Our target was a pierisin-like domain-containing protein from Streptomyces, and our starting point was a 64-residue minibinder.

The target sequence: MSPCRQAVAEDFGVARKAVIEPKVVYRGDTRPPELVFENGFSPKGTNEDIRKYSLYDTPSNWVGTSKSVSEAGNFPQSARGRGTWVYEIRGAGYGVDVNRSLGGAIRSWINGTGFPSEREVIFRSIDPSNIVRAEYWRYGRPTGEIIENPGYIE

The starting binder: KLSKEEQKEIKQEFLDNVDEREMEVEDGYDETGDQEGYDESYDELVETVKKELKEFLKFLKENS

Predicted structure:
């Protein structure tokens, strides 16, 4: 059972309206499918401050995803010939919409306190059973190399 | 010429309008789940706001 919307809001210290249940999100990650399909995604750090994370990309106690596949796949390293895997994630439950948590992401960007183009949703973790497939991206574009996750559970 | 108080009010109105349009795009995604439409609409809004902001700042400079 996934935590309810209110429990997620309390856990992250955000307004309830910032908590959403997206049908699909994407994560770009250089770790290959043989690792990710086994382990899912877990936090890289301990920072709990969403504004600090938004401004400085501080290693945080959550997993970042994007509603936008192009944002997930479009890294500077990808544009220079280094590739990334883009993971399609479904059924992850409630997450926090970073733009909504900032009280207006475009307003925050205008004021120098946000990055609205990322369209980010954060979760405490992503279970491997919620990862549908990986597609390899290079130069900011999908390559068509797709590996399905046999462990995905609809 | 615009007073500092008037400039603040106009800035607030500009930001409120941006917020309203942003919420419309987010609500559309929440209703449809259409990822491609969402990406296009959000990108278009950001680009439109960039142009509006440039003109808005020019307007403020010319009237302050």
């Amino acid at each position: 059972m996934s935590p309810c919307r209110q429990a997620v809001a309390e856990d992250f210290g955000v307004a309830r309206k910032a908590v959403i249940e997206p049908k699909v999100v994407y994560r770009g990650d250089t770790r290959p499918p043989e690792l990710v399909f086994e382990n899912g995604f877990s936090p890289k750090g301990t920072n709990e401050d969403i504004r600090k994370y938004s401004l400085y990309d501080t290693p945080s106690n959550w997993v970042g995803t994007s509603k936008s596949v192009s944002e997930a796949g479009n890294f500077p390293q990808s544009a220079r010939g280094r590739g990334t895997w883009v993971y399609e994630i479904r059924g992850a439950g409630y997450g926090v919409d970073v733009n909504r948590s900032l009280g207006g992401a475009i307003r925050s960007w205008i004021n120098g306190t946000g990055f609205p183009s990322e369209r980010e949703v954060i979760f405490r973790s992503i279970d491997p059973s919620n990862i549908v497939r990986a597609e390899y991206w290079r130069y900011g574009r999908p390559t068509g190399e797709i590996i399905e996750n046999p462990g995905y559970i609809e | 010429k615009l007073s500092k108080e008037e400039q603040k009010e106009i800035k607030q109105e500009f930001l409120d309008n941006v917020d309203e349009r942003e919420m419309e795009v987010e609500d559309g995604y929440d209703e449809t789940g259409d990822q491609e439409g969402y990406d296009e609409s959000y990108d278009e809004l950001v680009e439109t706001v960039k142009k509006e902001l440039k003109e808005f700042l020019k307007f403020l400079k010319e009237n302050s």

The binder lay against the target with two helices joined by a loop. Its Leu15, Val18, Val46, Val49 and Leu53 covered a hydrophobic patch formed by the target's Ile106 and Ile110. Its acidic side chains paired with the target's Lys67, Arg100, Arg107 and Arg119, and its loop residue Gln35 rested against the target's Tyr26.

All the structures and outcomes here were computed, and none was confirmed by experiment. Each design was built on the best one so far, which I'll call the template.

## Design 1: positions 22 and 26

With glutamate 22 to lysine and glutamate 26 to leucine, the design was predicted to perform worse than the template. Glu22 had hydrogen-bonded to the target backbone at Ala105 and Ile106, and Glu26 had formed a salt bridge with the target's Lys67. The variant had no reliable pose. Removing acids from a basic surface may have hurt, but we can't separate the two changes.

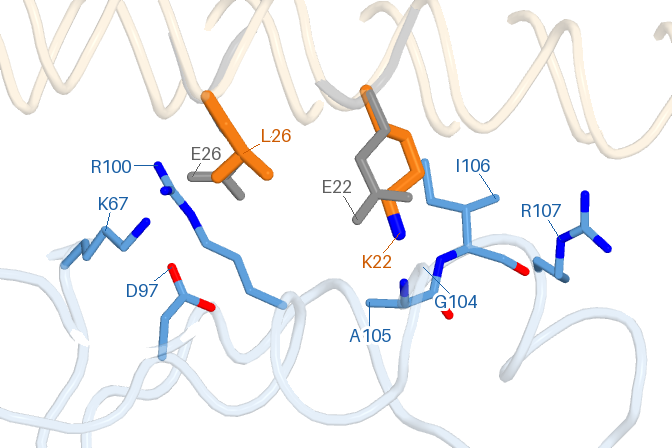
Glutamate 22 to lysine and glutamate 26 to leucine are overlaid on the template's pose near the target's Lys67, Ala105 and Ile106, with old side chains gray, new ones orange and target residues blue. Only one of the repeated predictions is pictured each time, with dashes for its possible hydrogen bonds; the description keeps to bonds found in a majority of the models.

## Design 2: positions 49 and 53

When valine 49 to leucine and leucine 53 to glutamate were introduced, predicted binding declined. The original residues had covered the target's Ile106 and Ile110, respectively, and the variant could not be placed with confidence. A charge on that greasy patch is a plausible cause, though the larger leucine may also have mattered.

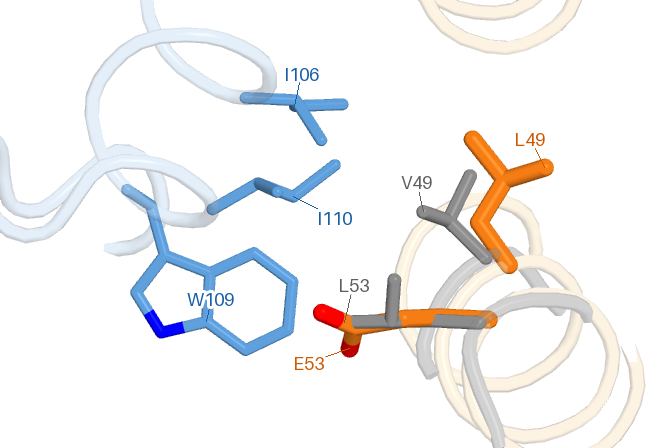
Valine 49 to leucine and leucine 53 to glutamate are overlaid on the template's pose beside the target's Ile106, Trp109 and Ile110.

## Design 3: position 35

So, glutamine 35 to glutamate versus the template: the variant was expected to bind more weakly. Gln35 had touched the target's Tyr26 and hydrogen-bonded to the backbone of its Lys67. With glutamate, the pose became uncertain. An amide can donate a hydrogen bond and a carboxylate cannot, which may be the difference.

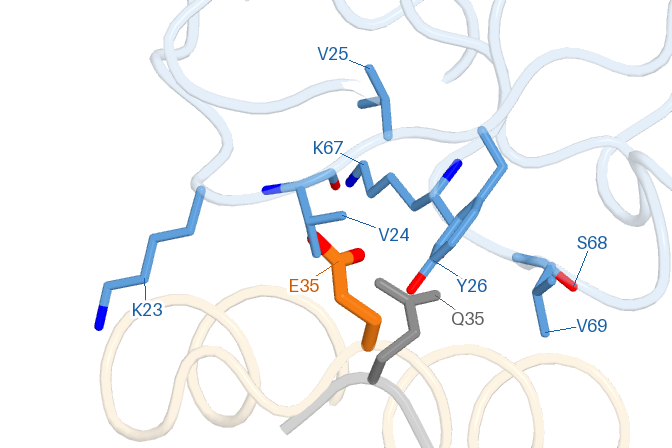
Glutamine 35 to glutamate is overlaid on the template's pose near the target's Tyr26 and Lys67.

## Design 4: positions 12 and 43

For glutamine 12 to glutamate with aspartate 43 to asparagine, the computed result was a gain. Gln12 had only grazed the target's Arg107, whereas Glu12 formed a salt bridge with it. Asn43 gave up the aspartate's bridge to the target's Arg119, and the binder's Asp30 gained one to Lys67. Neither change could claim the credit alone, and both entered the template.

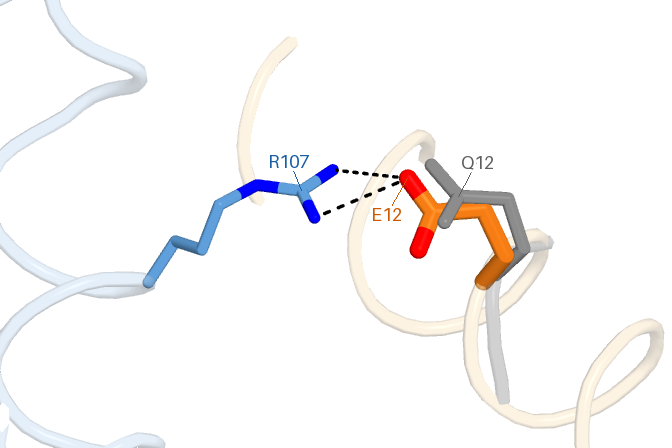
Glutamine 12 to glutamate is shown beside the target's Arg107, with the old binder laid onto the new pose.

## Design 5: positions 16 and 29

The design carrying aspartate 16 to tryptophan and tyrosine 29 to glutamine did worse in the prediction. Trp16 lost the aspartate's salt bridge to the target's Arg107. Tyr29 had hydrogen-bonded to the target backbone at Val24 and Lys67, while Gln29 merely brushed Arg119. Either loss could account for the result.

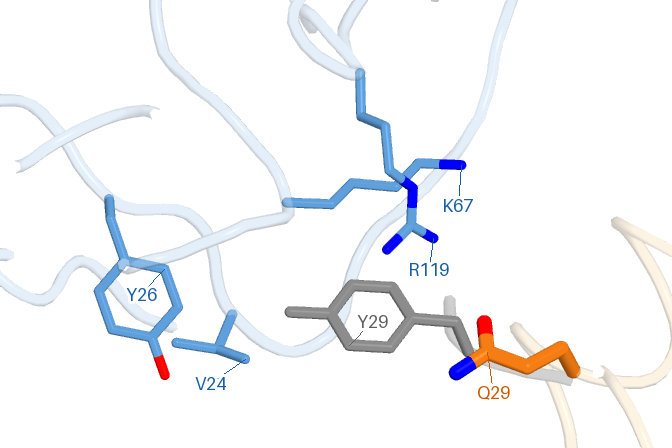
Tyrosine 29 to glutamine is shown with the target's Val24, Lys67 and Arg119.

## Design 6: position 22

When we introduced valine in the change glutamate 22 to valine, predicted binding improved greatly. Glu22 had hydrogen-bonded to the target backbone at Ala105 and Ile106. Val22 hardly reached Ala105, but the binder's Asp19 took over those bonds, giving up its salt bridge to Arg107. A small, uncharged neighbor apparently let Asp19 settle against this backbone. Val22 joined the template.

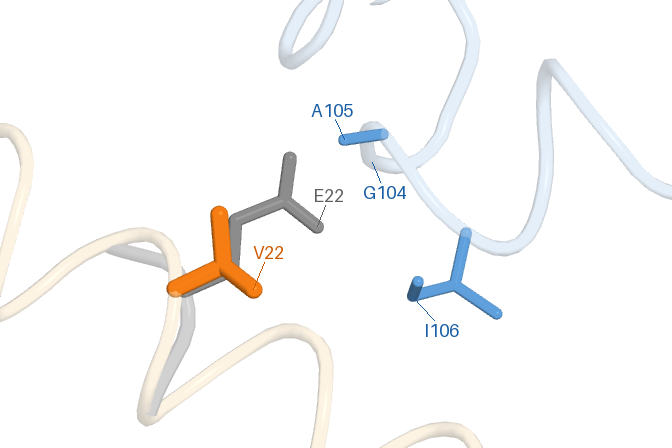
Glutamate 22 to valine is shown beside the target's Gly104, Ala105 and Ile106.

## Design 7: position 26

Glutamate 26 to phenylalanine, set against the template, was modelled as binding far more weakly. Glu26 had been bridging the target's Lys67 and Arg119, and without it no dependable pose emerged. A bulky, neutral ring probably could not stand in for an acid between positive charges.

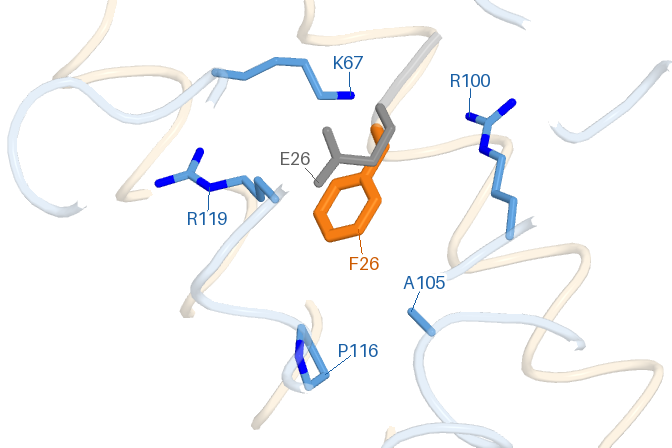
Glutamate 26 to phenylalanine is shown with the target's Lys67 and Arg119.

## Design 8: positions 23 and 29

For methionine 23 to leucine with tyrosine 29 to phenylalanine, the prediction was a loss. Leu23 still touched the target's Arg100, but without the hydrogen bond that Met23's backbone had made. Phe29 lay against the target's Val24 and Lys67, but had no hydroxyl to bond with the Lys67 backbone. That bond vanished with glutamine too, although neither design isolated its value.

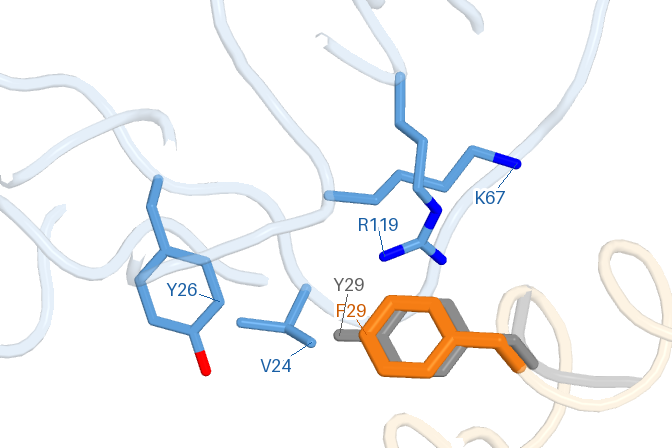
Tyrosine 29 to phenylalanine is shown with the target's Val24 and Lys67.

## Design 9: position 35

On this template, glutamine 35 to glutamate was predicted to perform far worse. Here Gln35 had only skimmed the target's Lys67 and Arg119, yet the variant had no trustworthy pose. Such light contacts don't explain so large a drop.

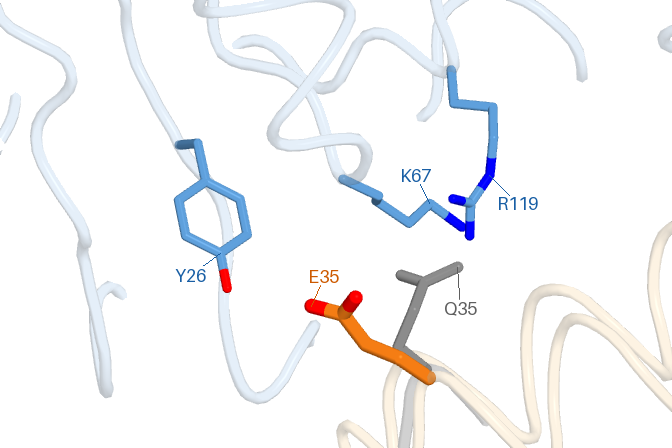
Glutamine 35 to glutamate is overlaid on the template's pose near the target's Tyr26, Lys67 and Arg119.

## Design 10: position 12

With glutamate 12 to alanine, computed binding held steady. In this template, Glu12 had reached the target's Arg107 through its own backbone, and Ala12 stayed in faint contact. The acidic side chain therefore seemed dispensable here. The template kept Glu12.

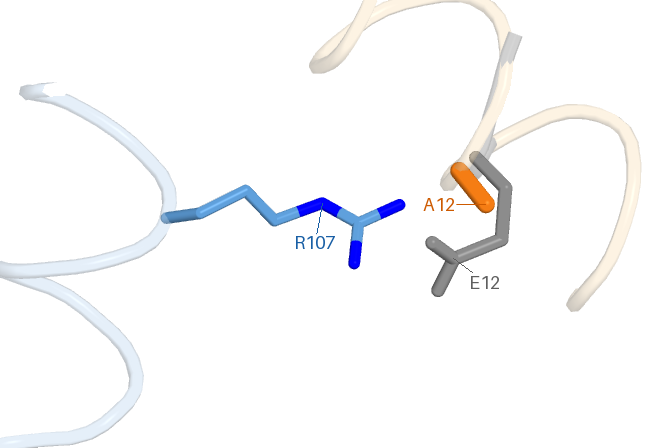
Glutamate 12 to alanine is shown beside the target's Arg107.

## Design 11: positions 30 and 32

So, aspartate 30 to phenylalanine and threonine 32 to lysine versus the template: much weaker predicted binding. Asp30 had touched the target's Pro22, bonded backbone to backbone with Lys23 and formed a salt bridge with Lys67. Phe30 only leaned on Lys67, while Lys32, like the threonine, scarcely met Lys23. Both changes made the binder less negative beside target lysines, which may have been the cost.

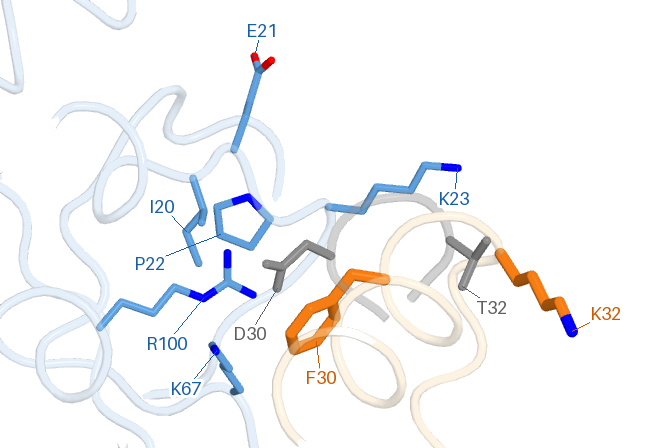
Aspartate 30 to phenylalanine and threonine 32 to lysine are shown with the target's Pro22, Lys23 and Lys67.

## Design 12: position 26

For glutamate 26 to glutamine, the modelled result was a large loss. Glutamine keeps nearly the same shape but cannot form salt bridges with the target's Lys67 and Arg119, and no confident placement was found. Taken with the phenylalanine result, this suggests that the charge itself mattered.

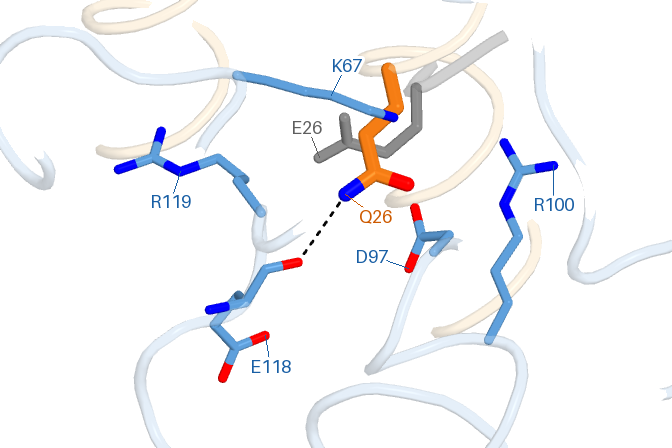
Glutamate 26 to glutamine is shown with the target's Lys67 and Arg119.

## Design 13: position 43

Asparagine 43 to aspartate, restoring the starting residue, was predicted to outperform the template. Asn43 had made no lasting contact, and Asp43 only just reached the target's Arg119. Elsewhere, the binder's Val22 met Ile106 and its Gln35 regained Tyr26 and the Lys67 backbone, though Glu26 lost its bridge to Arg119. A negative charge near that arginine may have helped seat the binder. Asp43 was carried forward.

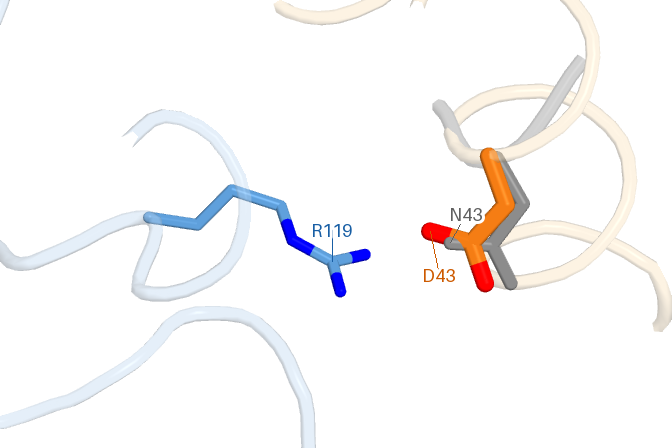
Asparagine 43 to aspartate is shown beside the target's Arg119, with the old binder laid onto the new pose.

## Design 14: position 32

When threonine 32 to glycine was introduced, predicted binding fell sharply. Thr32 had had only marginal contact with the target's Lys23, so contacts don't explain why the pose became unreliable. Glycine may have loosened the end of the first helix, just before the loop carrying Gln35.

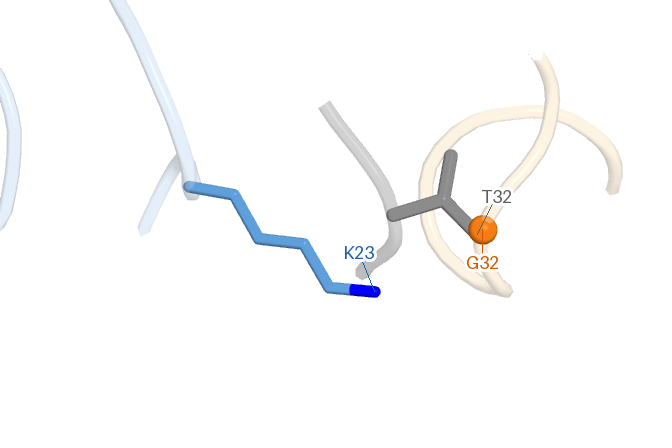
Threonine 32 to glycine is shown beside the target's Lys23.

## Design 15: position 53

Compared with the template, leucine 53 to tyrosine was expected to bind far more weakly. Leu53 had nestled against the target's Trp109 and Ile110, while Tyr53 kept only Ile110. The binder shifted, and its Asp19 lost the backbone bonds to Ala105 and Ile106. The larger, more polar ring probably fitted this patch poorly.

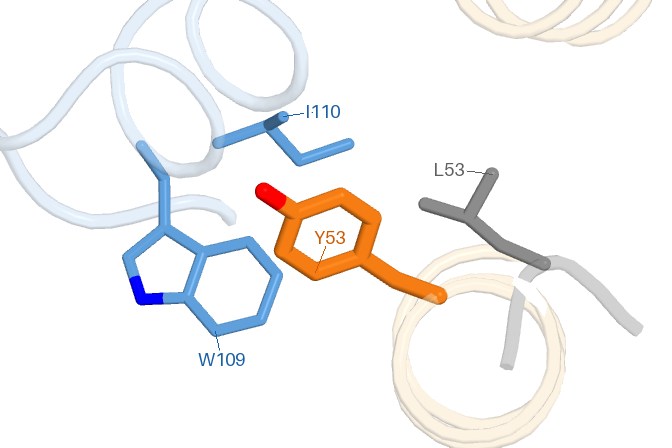
Leucine 53 to tyrosine is shown with the target's Trp109 and Ile110.

## Design 16: positions 26 and 35

For glutamate 26 to phenylalanine with glutamine 35 to glutamate, the computation gave a heavy loss. Glu26 had paired with the target's Lys67, and Gln35 had hydrogen-bonded to the target backbone at Lys67 and Val69. The variant found no convincing pose, so adding an acid in the loop evidently did not make up for removing one from the helix.

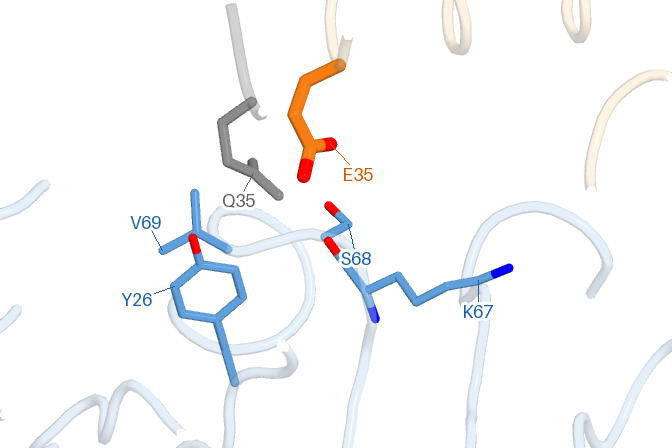
Glutamine 35 to glutamate is shown with the target's Tyr26, Lys67 and Val69.

## Design 17: position 35

Glutamine 35 to glutamate alone was predicted to do far worse than the template. Gln35 had fitted against the target's Tyr26 and Val69 while bonding to the nearby backbone, and glutamate again left the pose in doubt. Even on a basic target, this spot seemed to need a neutral amide.

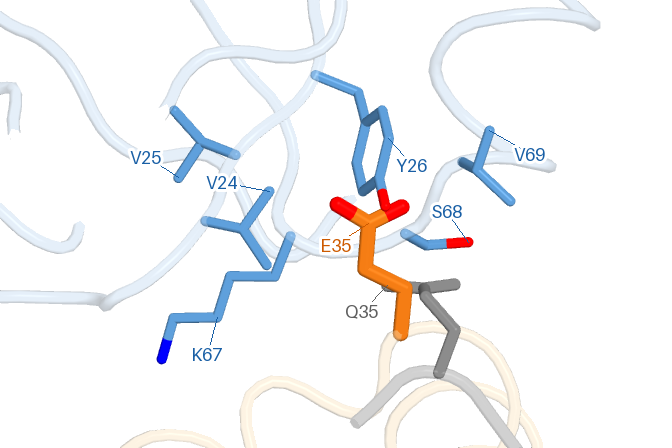
Glutamine 35 to glutamate is overlaid on the template's pose near the target's Tyr26, Lys67 and Val69.

## What the target wants

The best binder was design 13, which had a confidently modelled interface and was predicted to bind far better than the start. It differed only by glutamine 12 to glutamate and glutamate 22 to valine.

Its sequence: KLSKEEQKEIKEEFLDNVDERVMEVEDGYDETGDQEGYDESYDELVETVKKELKEFLKFLKENS

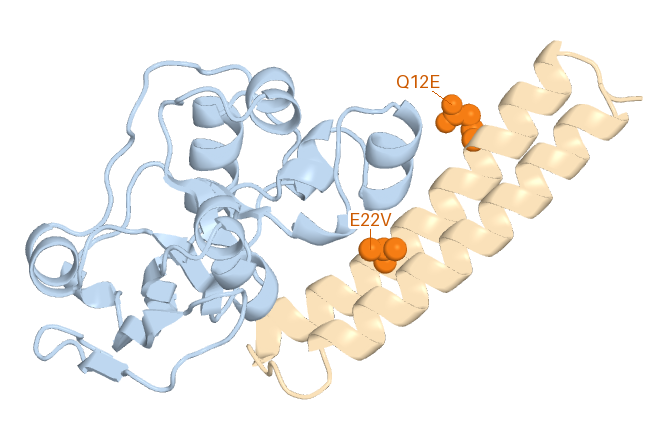
The whole final complex is shown with the target pale blue, the binder pale orange and the side chains that differ from the start as orange spheres.

The predictions favored acids facing the target's basic residues, most clearly the binder's Glu26 at Lys67, along with Asp43 near Arg119. The binder's Asp16, Asp27, Asp30 and Asp39 also formed salt bridges, though none was tested alone, and the charge at position 12 seemed optional.

They favored a small hydrophobic residue at binder position 22, with Asp19 bonding to the target backbone around Ala105, and aliphatic side chains at 18, 49 and 53 over the target's Ile106, Trp109 and Ile110. Near the target's Lys67 backbone, they favored the hydrogen-bonding Gln35 and, less certainly, Tyr29.

The things to avoid, by these predictions, were a neutral residue at binder position 26, glutamate at 35, glycine at 32, and tyrosine or probably a charge at 53.